The starting design is a 118-residue nanobody with no settled place on its target, the gammaproteobacterial FAD assembly factor SdhE. All structures and binding outcomes here come from computation; none is measured.

Target sequence: MINPLRKAKLMWHCRRGMLELDLILIRFAESYLDTMTEKQVDTFDELLGCTDPELFSWLMGHAKPVDKELLEIVEFIKLHDKPGQVGHLR

Starting design: QGQLVESGGGLVQPGGSLRLSCADAGDTDDALLSAWYRQAPGKERELVARILKFGPPDYADFVKGRFTISRDNAKSTLYLQMNSLKPEDTAMYYCARADVYDTDRLYWGQGTRVTVSA

Predicted structure:
């Protein structure tokens, strides 16, 4: 389980000053940080270190990260922002 | 491209147990989600259980602790342990996978039939 001080710091970093981006990141973090492994939390922390244009582009579906670990967490965040999409037939 | 092949279905009495298997030939490291769905005659396909790369396994409310999803990465196999089976669990059971590269699409197996009757 994530250290509460680390969780609070990550929650503050989710606030980028862009309403759409902030809501996506905050909803994900509130739902999942407590159940993620330390490595997964490290990956989320790394994601929050990326630029706002990168985060926006990835989370709005305009591009994909090249790094596979970032790709995994970005795609997972997108699934939870739009929970009905997992389970659609191709 | 991965293929999903389910097995382990059959006829069982109420209260009995079955273990479903899903052989997954794809790269398991690319699986963001693996799941079991079921479809009873005349009904829509419904989620039974899913295992996510992030977070804990997730179960439909009707499972009520009776089923357990698990994955053996060494064998590339997804399992559904089904205990305390009821007649309403009678359905075709399908495994499904979403890859990280295309999360808008599920890959489906052909299904395995589970019949629960006295």

Numbering runs sequentially along each chain, not by an antibody scheme. Substitutions always belong to the binder, whose binding loops are CDR1, CDR2 and CDR3. Each round modifies the current lead, the best design so far.

## Round 1: Lys53 and Asp104

Is predicted binding tighter or looser with p.Lys53His in CDR2 and p.Asp104Phe in CDR3? Both trade a charge for a ring. With the lead's placement unsettled, the old contacts are unknown.

Result: Looser in the model. The variant's placement is also uncertain, so contacts cannot explain why.

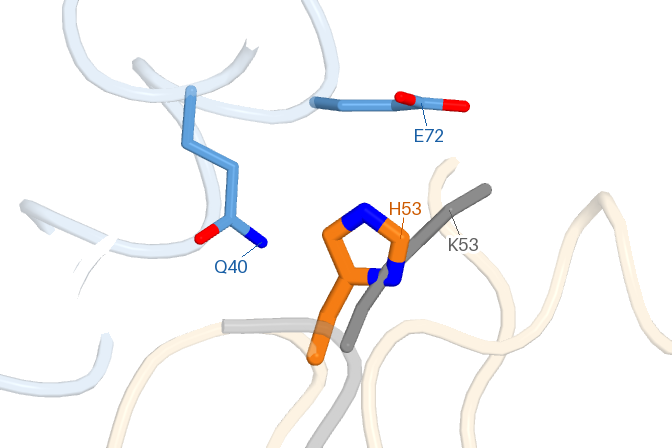
Binder p.Lys53His, old side chain gray and new orange, with target Gln40 and Glu72 in blue. The close-ups each come from a single predicted structure, whose polar contacts are dashed; only those that persist from model to model count as bonds in the text.

## Round 2: Lys53 and Leu106

Do p.Lys53Asn, removing a CDR2 charge, and p.Leu106Ile, moving a side-chain branch in CDR3, weaken or strengthen the modelled association?

Result: They are predicted to weaken it, and no reliable interface emerges.

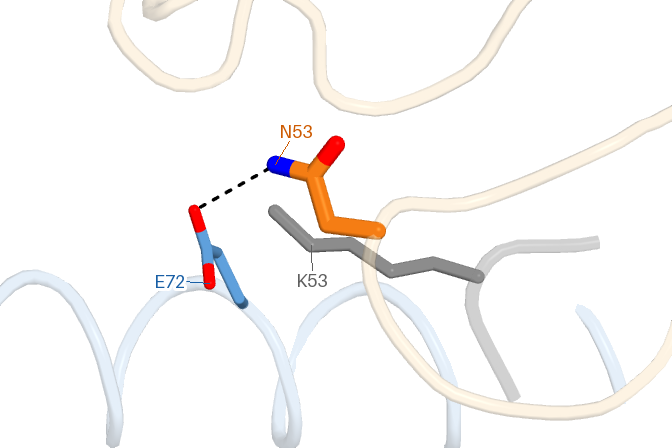
Binder p.Lys53Asn with target Glu72.

## Round 3: Lys53 and Thr103

Does p.Lys53His, now paired with the polar CDR3 swap p.Thr103Asn, bring a gain in computed affinity?

Result: No, computed affinity falls. Each pair so far removes Lys53, hinting that it matters, though none isolates it.

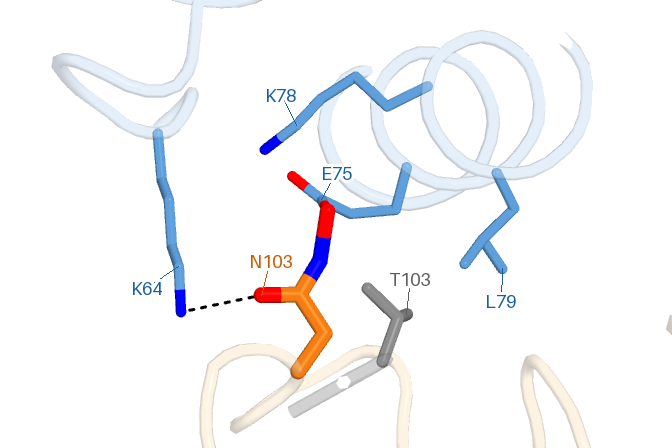
Binder p.Thr103Asn with target Glu75, Lys78 and Leu79.

## Round 4: Leu52 and Val100

With p.Leu52Ile in CDR2 and p.Val100Leu in CDR3, is the binder expected to hold on as well as before?

Result: No, its predicted hold is weaker, although both side chains stay hydrophobic.

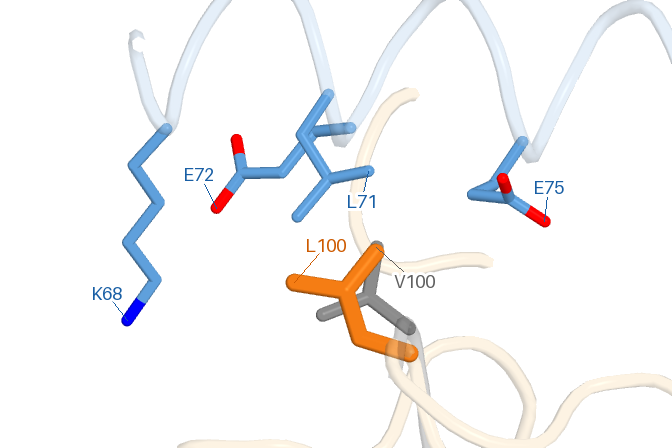
Binder p.Val100Leu with target Leu71, Glu72 and Glu75.

## Round 5: Tyr101 and Leu106

Do p.Tyr101Ile and p.Leu106Tyr, which relocate an aromatic ring within CDR3, impair modelled binding?

Result: Yes, modelled binding suffers, with no dependable contacts to suggest a cause.

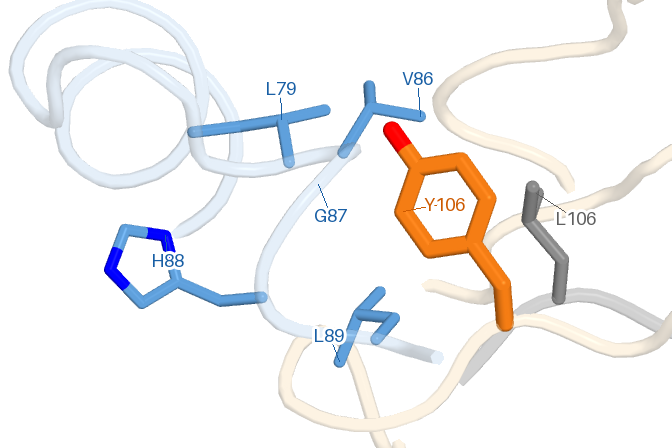
Binder p.Leu106Tyr with target Leu79, Val86 and Leu89.

## Round 6: Pro56 and Tyr101

Here p.Pro56Leu removes a rigid proline from CDR2 and p.Tyr101Pro adds one to CDR3. Is predicted binding tighter or looser?

Result: Looser than the current lead, by prediction. Placement remains unresolved.

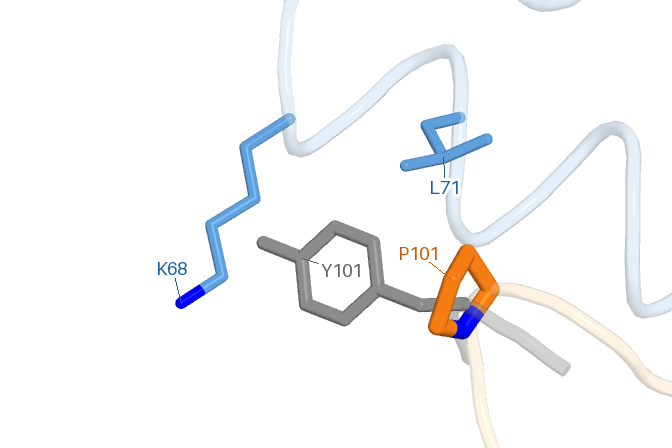
Binder p.Tyr101Pro with target Lys68 and Leu71.

## Round 7: Gly55 and Leu106

Do p.Gly55Ser, adding a hydroxyl to CDR2, and p.Leu106Glu, adding an acid to CDR3, weaken or strengthen the computed association?

Result: The computed association weakens, for no clear structural reason.

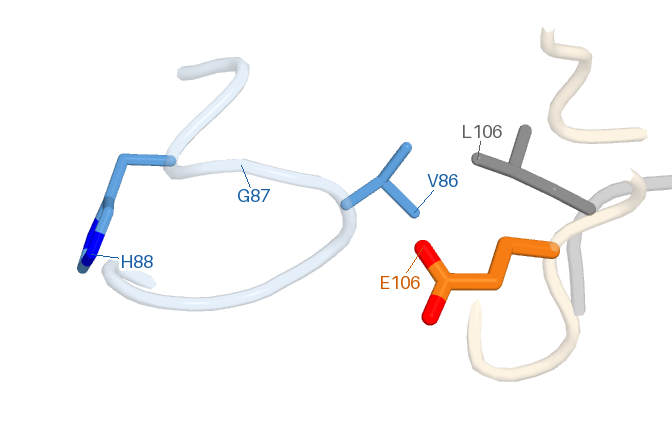
Binder p.Leu106Glu with target Val86, Gly87 and His88.

## Round 8: Pro56 and Asp104

Does predicted affinity rise when p.Pro56Leu accompanies p.Asp104Ser, which removes a negative charge?

Result: No, predicted affinity is about unchanged, and the starting design remains the lead. This suggests that Pro101 was the costlier change in round 6.

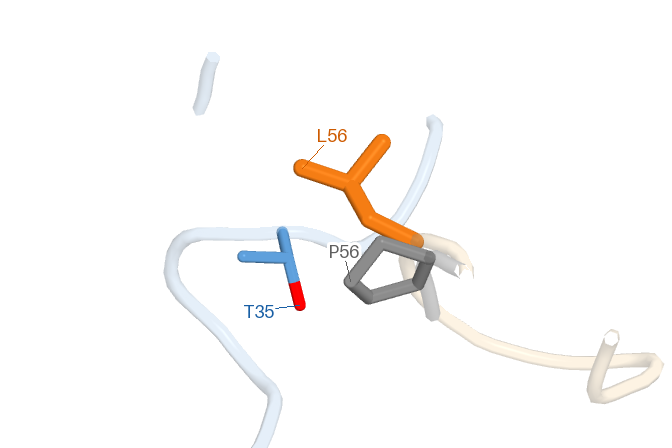
Binder p.Pro56Leu with target Thr35.

## Round 9: Lys53 and Pro56

With p.Lys53Arg and p.Pro56Ile, both in CDR2, does the modelled binder hold on as well?

Result: No, it is predicted to hold less well, despite keeping the positive charge. Its position is still doubtful.

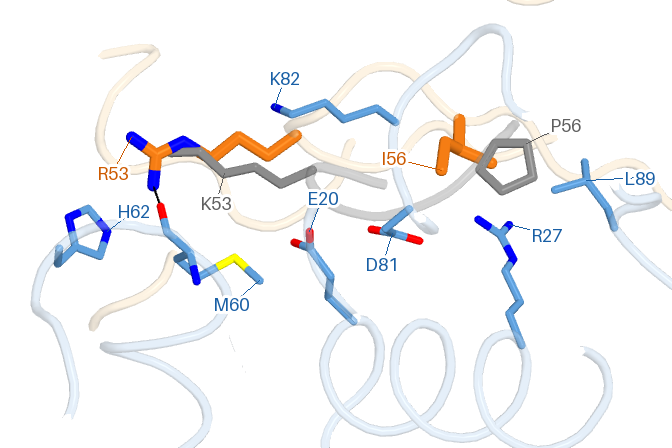
Binder p.Lys53Arg and p.Pro56Ile, with the old binder overlaid on the new pose and target residues including Glu20, Arg27 and Met60.

## Round 10: Gly55 and Tyr101

Is computed binding impaired by p.Gly55Gln, which adds a polar side chain, and p.Tyr101Phe, which removes a hydroxyl?

Result: Yes, computed binding is impaired. Without a trustworthy interface, the cause stays open.

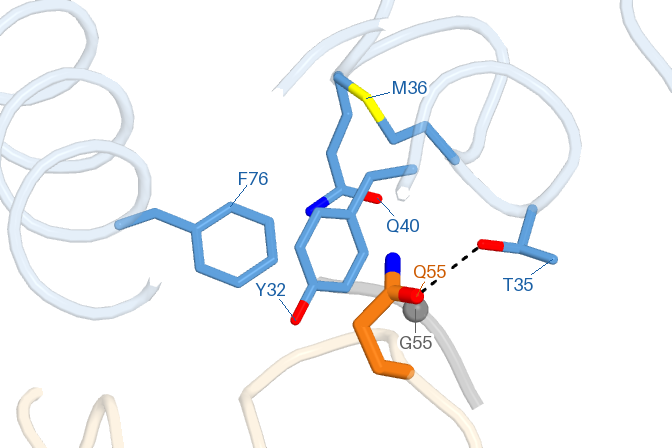
Binder p.Gly55Gln with target Tyr32, Thr35 and Phe76.

## Round 11: Leu52 and Phe54

Do p.Leu52Glu and p.Phe54Tyr, which make CDR2 more polar, bring a gain in predicted affinity?

Result: Yes, predicted affinity improves, and this becomes the current lead. A defined interface now appears. Binder Glu52 hydrogen-bonds to target Tyr32 and His80 and rests against Phe76, while binder Tyr54 nestles among target Met36, Gln40, Ile73 and Phe76.

Glutamate accepts hydrogen bonds that leucine's side chain cannot, and tyrosine keeps a ring suited to this largely hydrophobic patch. Together they may anchor the loop, though neither can take sole credit.

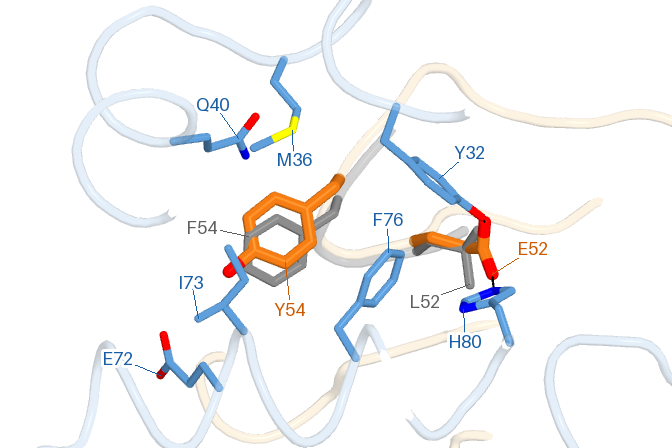
Binder p.Leu52Glu and p.Phe54Tyr with target Tyr32, Met36, Ile73, Phe76 and His80.

## Round 12: Asp29 and Thr103

Binder Asp29 in CDR1 grazes target Glu72, and binder Thr103 lies against target Leu79. Do p.Asp29Asn and p.Thr103Ile weaken or strengthen the modelled association?

Result: Neither, to any clear degree in the model, so the lead stays. Asn29 still only grazes Glu72. Ile103 reaches target Lys78 as well as Leu79, but binder Leu47 loses contact with target Arg90, so gain and loss may cancel.

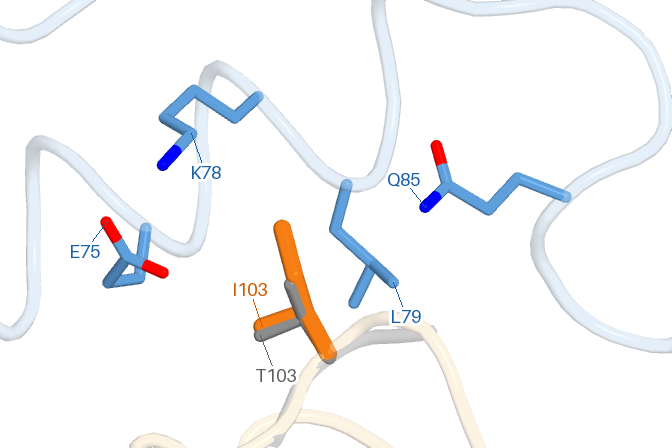
Binder p.Thr103Ile with target Lys78 and Leu79.

## Round 13: Lys53 and Tyr54

Binder Lys53 forms a salt bridge with target Glu72 and a backbone hydrogen bond to Gln40, while Tyr54 occupies the hydrophobic patch. With p.Lys53Asn and p.Tyr54Trp, is the binder expected to hold on as well?

Result: No, its predicted hold is far weaker, and the pair is dropped. The defined placement disappears. Asparagine cannot keep the salt bridge and tryptophan may be too bulky; either or both could be responsible.

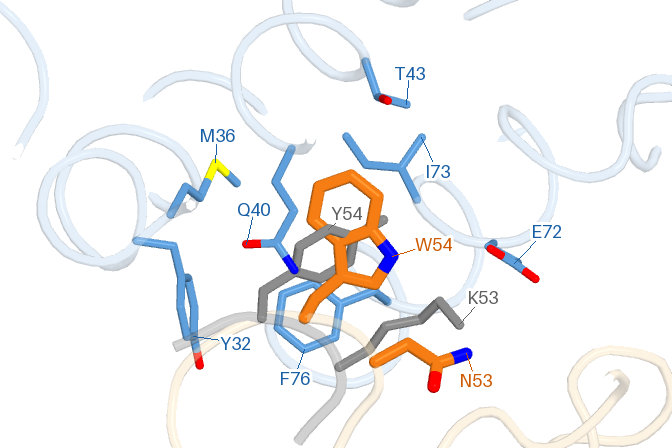
Binder p.Lys53Asn and p.Tyr54Trp with target Met36, Gln40, Glu72 and Phe76.

## Round 14: Asp30 and Leu33

In CDR1, Asp30 forms a salt bridge with target Lys68 but sits near the similarly charged Glu72, and binder Leu33 leans on target Leu79. Do p.Asp30Asn and p.Leu33Ile impair computed binding?

Result: No, computed binding improves, and both carry forward. Asn30 hydrogen-bonds to Lys68, Ile33 keeps the Leu79 contact, and binder Tyr54 gains a hydrogen bond to the backbone of target Ile73. The neutral amide plausibly relieves repulsion while preserving a polar link, although isoleucine may also contribute.

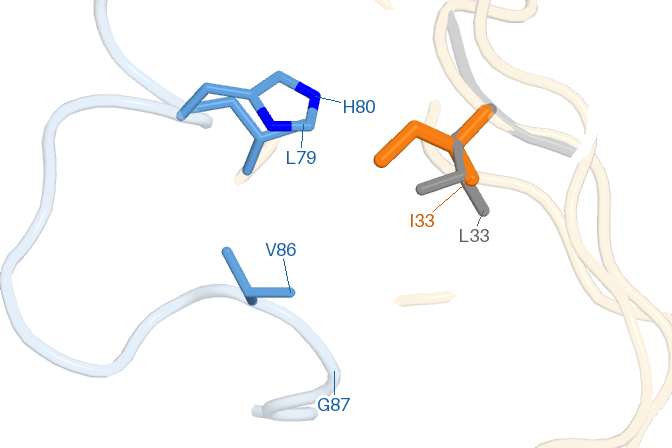
Binder p.Leu33Ile with target Leu79, His80, Val86 and Gly87.

## Round 15: Pro56 and Ala98

Binder Pro56 rests on target Thr35, and Ala98 in CDR3 just brushes target Leu79. Is predicted binding tighter or looser with p.Pro56Gly and p.Ala98Val?

Result: Far tighter in the prediction, making this the current lead. The new residues make only glancing contacts, Gly56 with target Arg90 and Val98 with target Leu79 and Val86, which hardly explains so large a gain. Binder Tyr54, however, now also meets target Phe28 and Tyr32, so the pair may act indirectly by letting CDR2 settle.

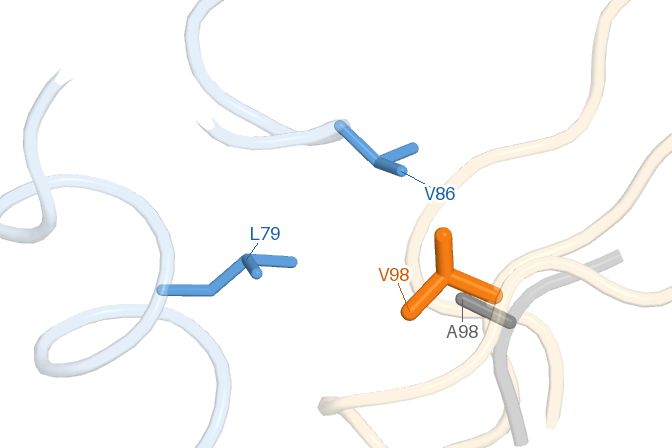
Binder p.Ala98Val with target Leu79 and Val86.

## Round 16: Arg50 and Gly55

In CDR2, Arg50 lies against target Leu89, and Gly55 skims target Tyr32 and Thr35. Do p.Arg50Asn and p.Gly55Pro weaken or strengthen the modelled association?

Result: They are predicted to weaken it greatly, and neither is kept. Asn50 finds no lasting partner, while Pro55 presses on target Tyr32, Thr35 and Phe76. Binder Glu52 loses target Tyr32, and Tyr54 loses target Phe28. Hydrogen bonds gained from Glu52 to target His80 and from binder Thr103 to target Glu75 apparently cannot compensate. Proline may distort the loop, and losing arginine's long reach may add to the cost.

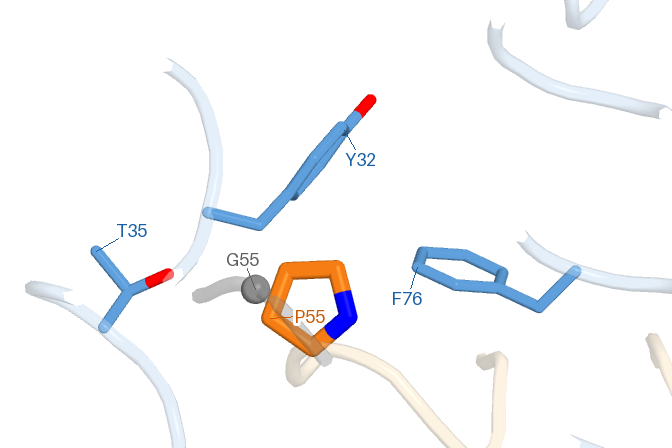
Binder p.Gly55Pro with target Tyr32, Thr35 and Phe76.

## What SdhE wants from a binder

The best design comes from round 15 and carries p.Asp30Asn, p.Leu33Ile, p.Leu52Glu, p.Phe54Tyr, p.Pro56Gly and p.Ala98Val. It is predicted to bind far better than the start, with moderate confidence in its interface.

Final design: QGQLVESGGGLVQPGGSLRLSCADAGDTDNALISAWYRQAPGKERELVARIEKYGGPDYADFVKGRFTISRDNAKSTLYLQMNSLKPEDTAMYYCARVDVYDTDRLYWGQGTRVTVSA

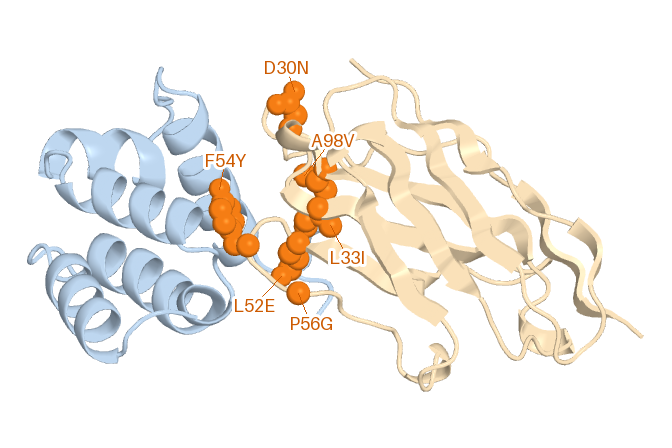
The final complex, target pale blue and binder pale orange, with side chains that differ from the start as orange spheres.

The predictions favor an interface built around CDR2: tyrosine at 54 among target Phe28, Tyr32, Met36, Ile73 and Phe76, glutamate at 52 bonding to Tyr32, and lysine at 53 pairing with Glu72. Flexible glycines at 55 and 56 seem to suit this loop.

Around that core, they favor a neutral amide at binder position 30 facing target Lys68, and hydrophobic side chains at 32, 33, 100, 101 and 106 along the target surface from Lys68 to Gly87. Binder Tyr37 and Arg50 cover target Leu89, while binder Asp58 and Asp104 pair with target Arg90 and Lys82, respectively.

The predictions argue against replacing binder Lys53 or Gly55, enlarging Tyr54, shortening Arg50, or leaving an acid at 30 beside target Glu72. Because every substitution comes paired with another, these single-position preferences remain inferences.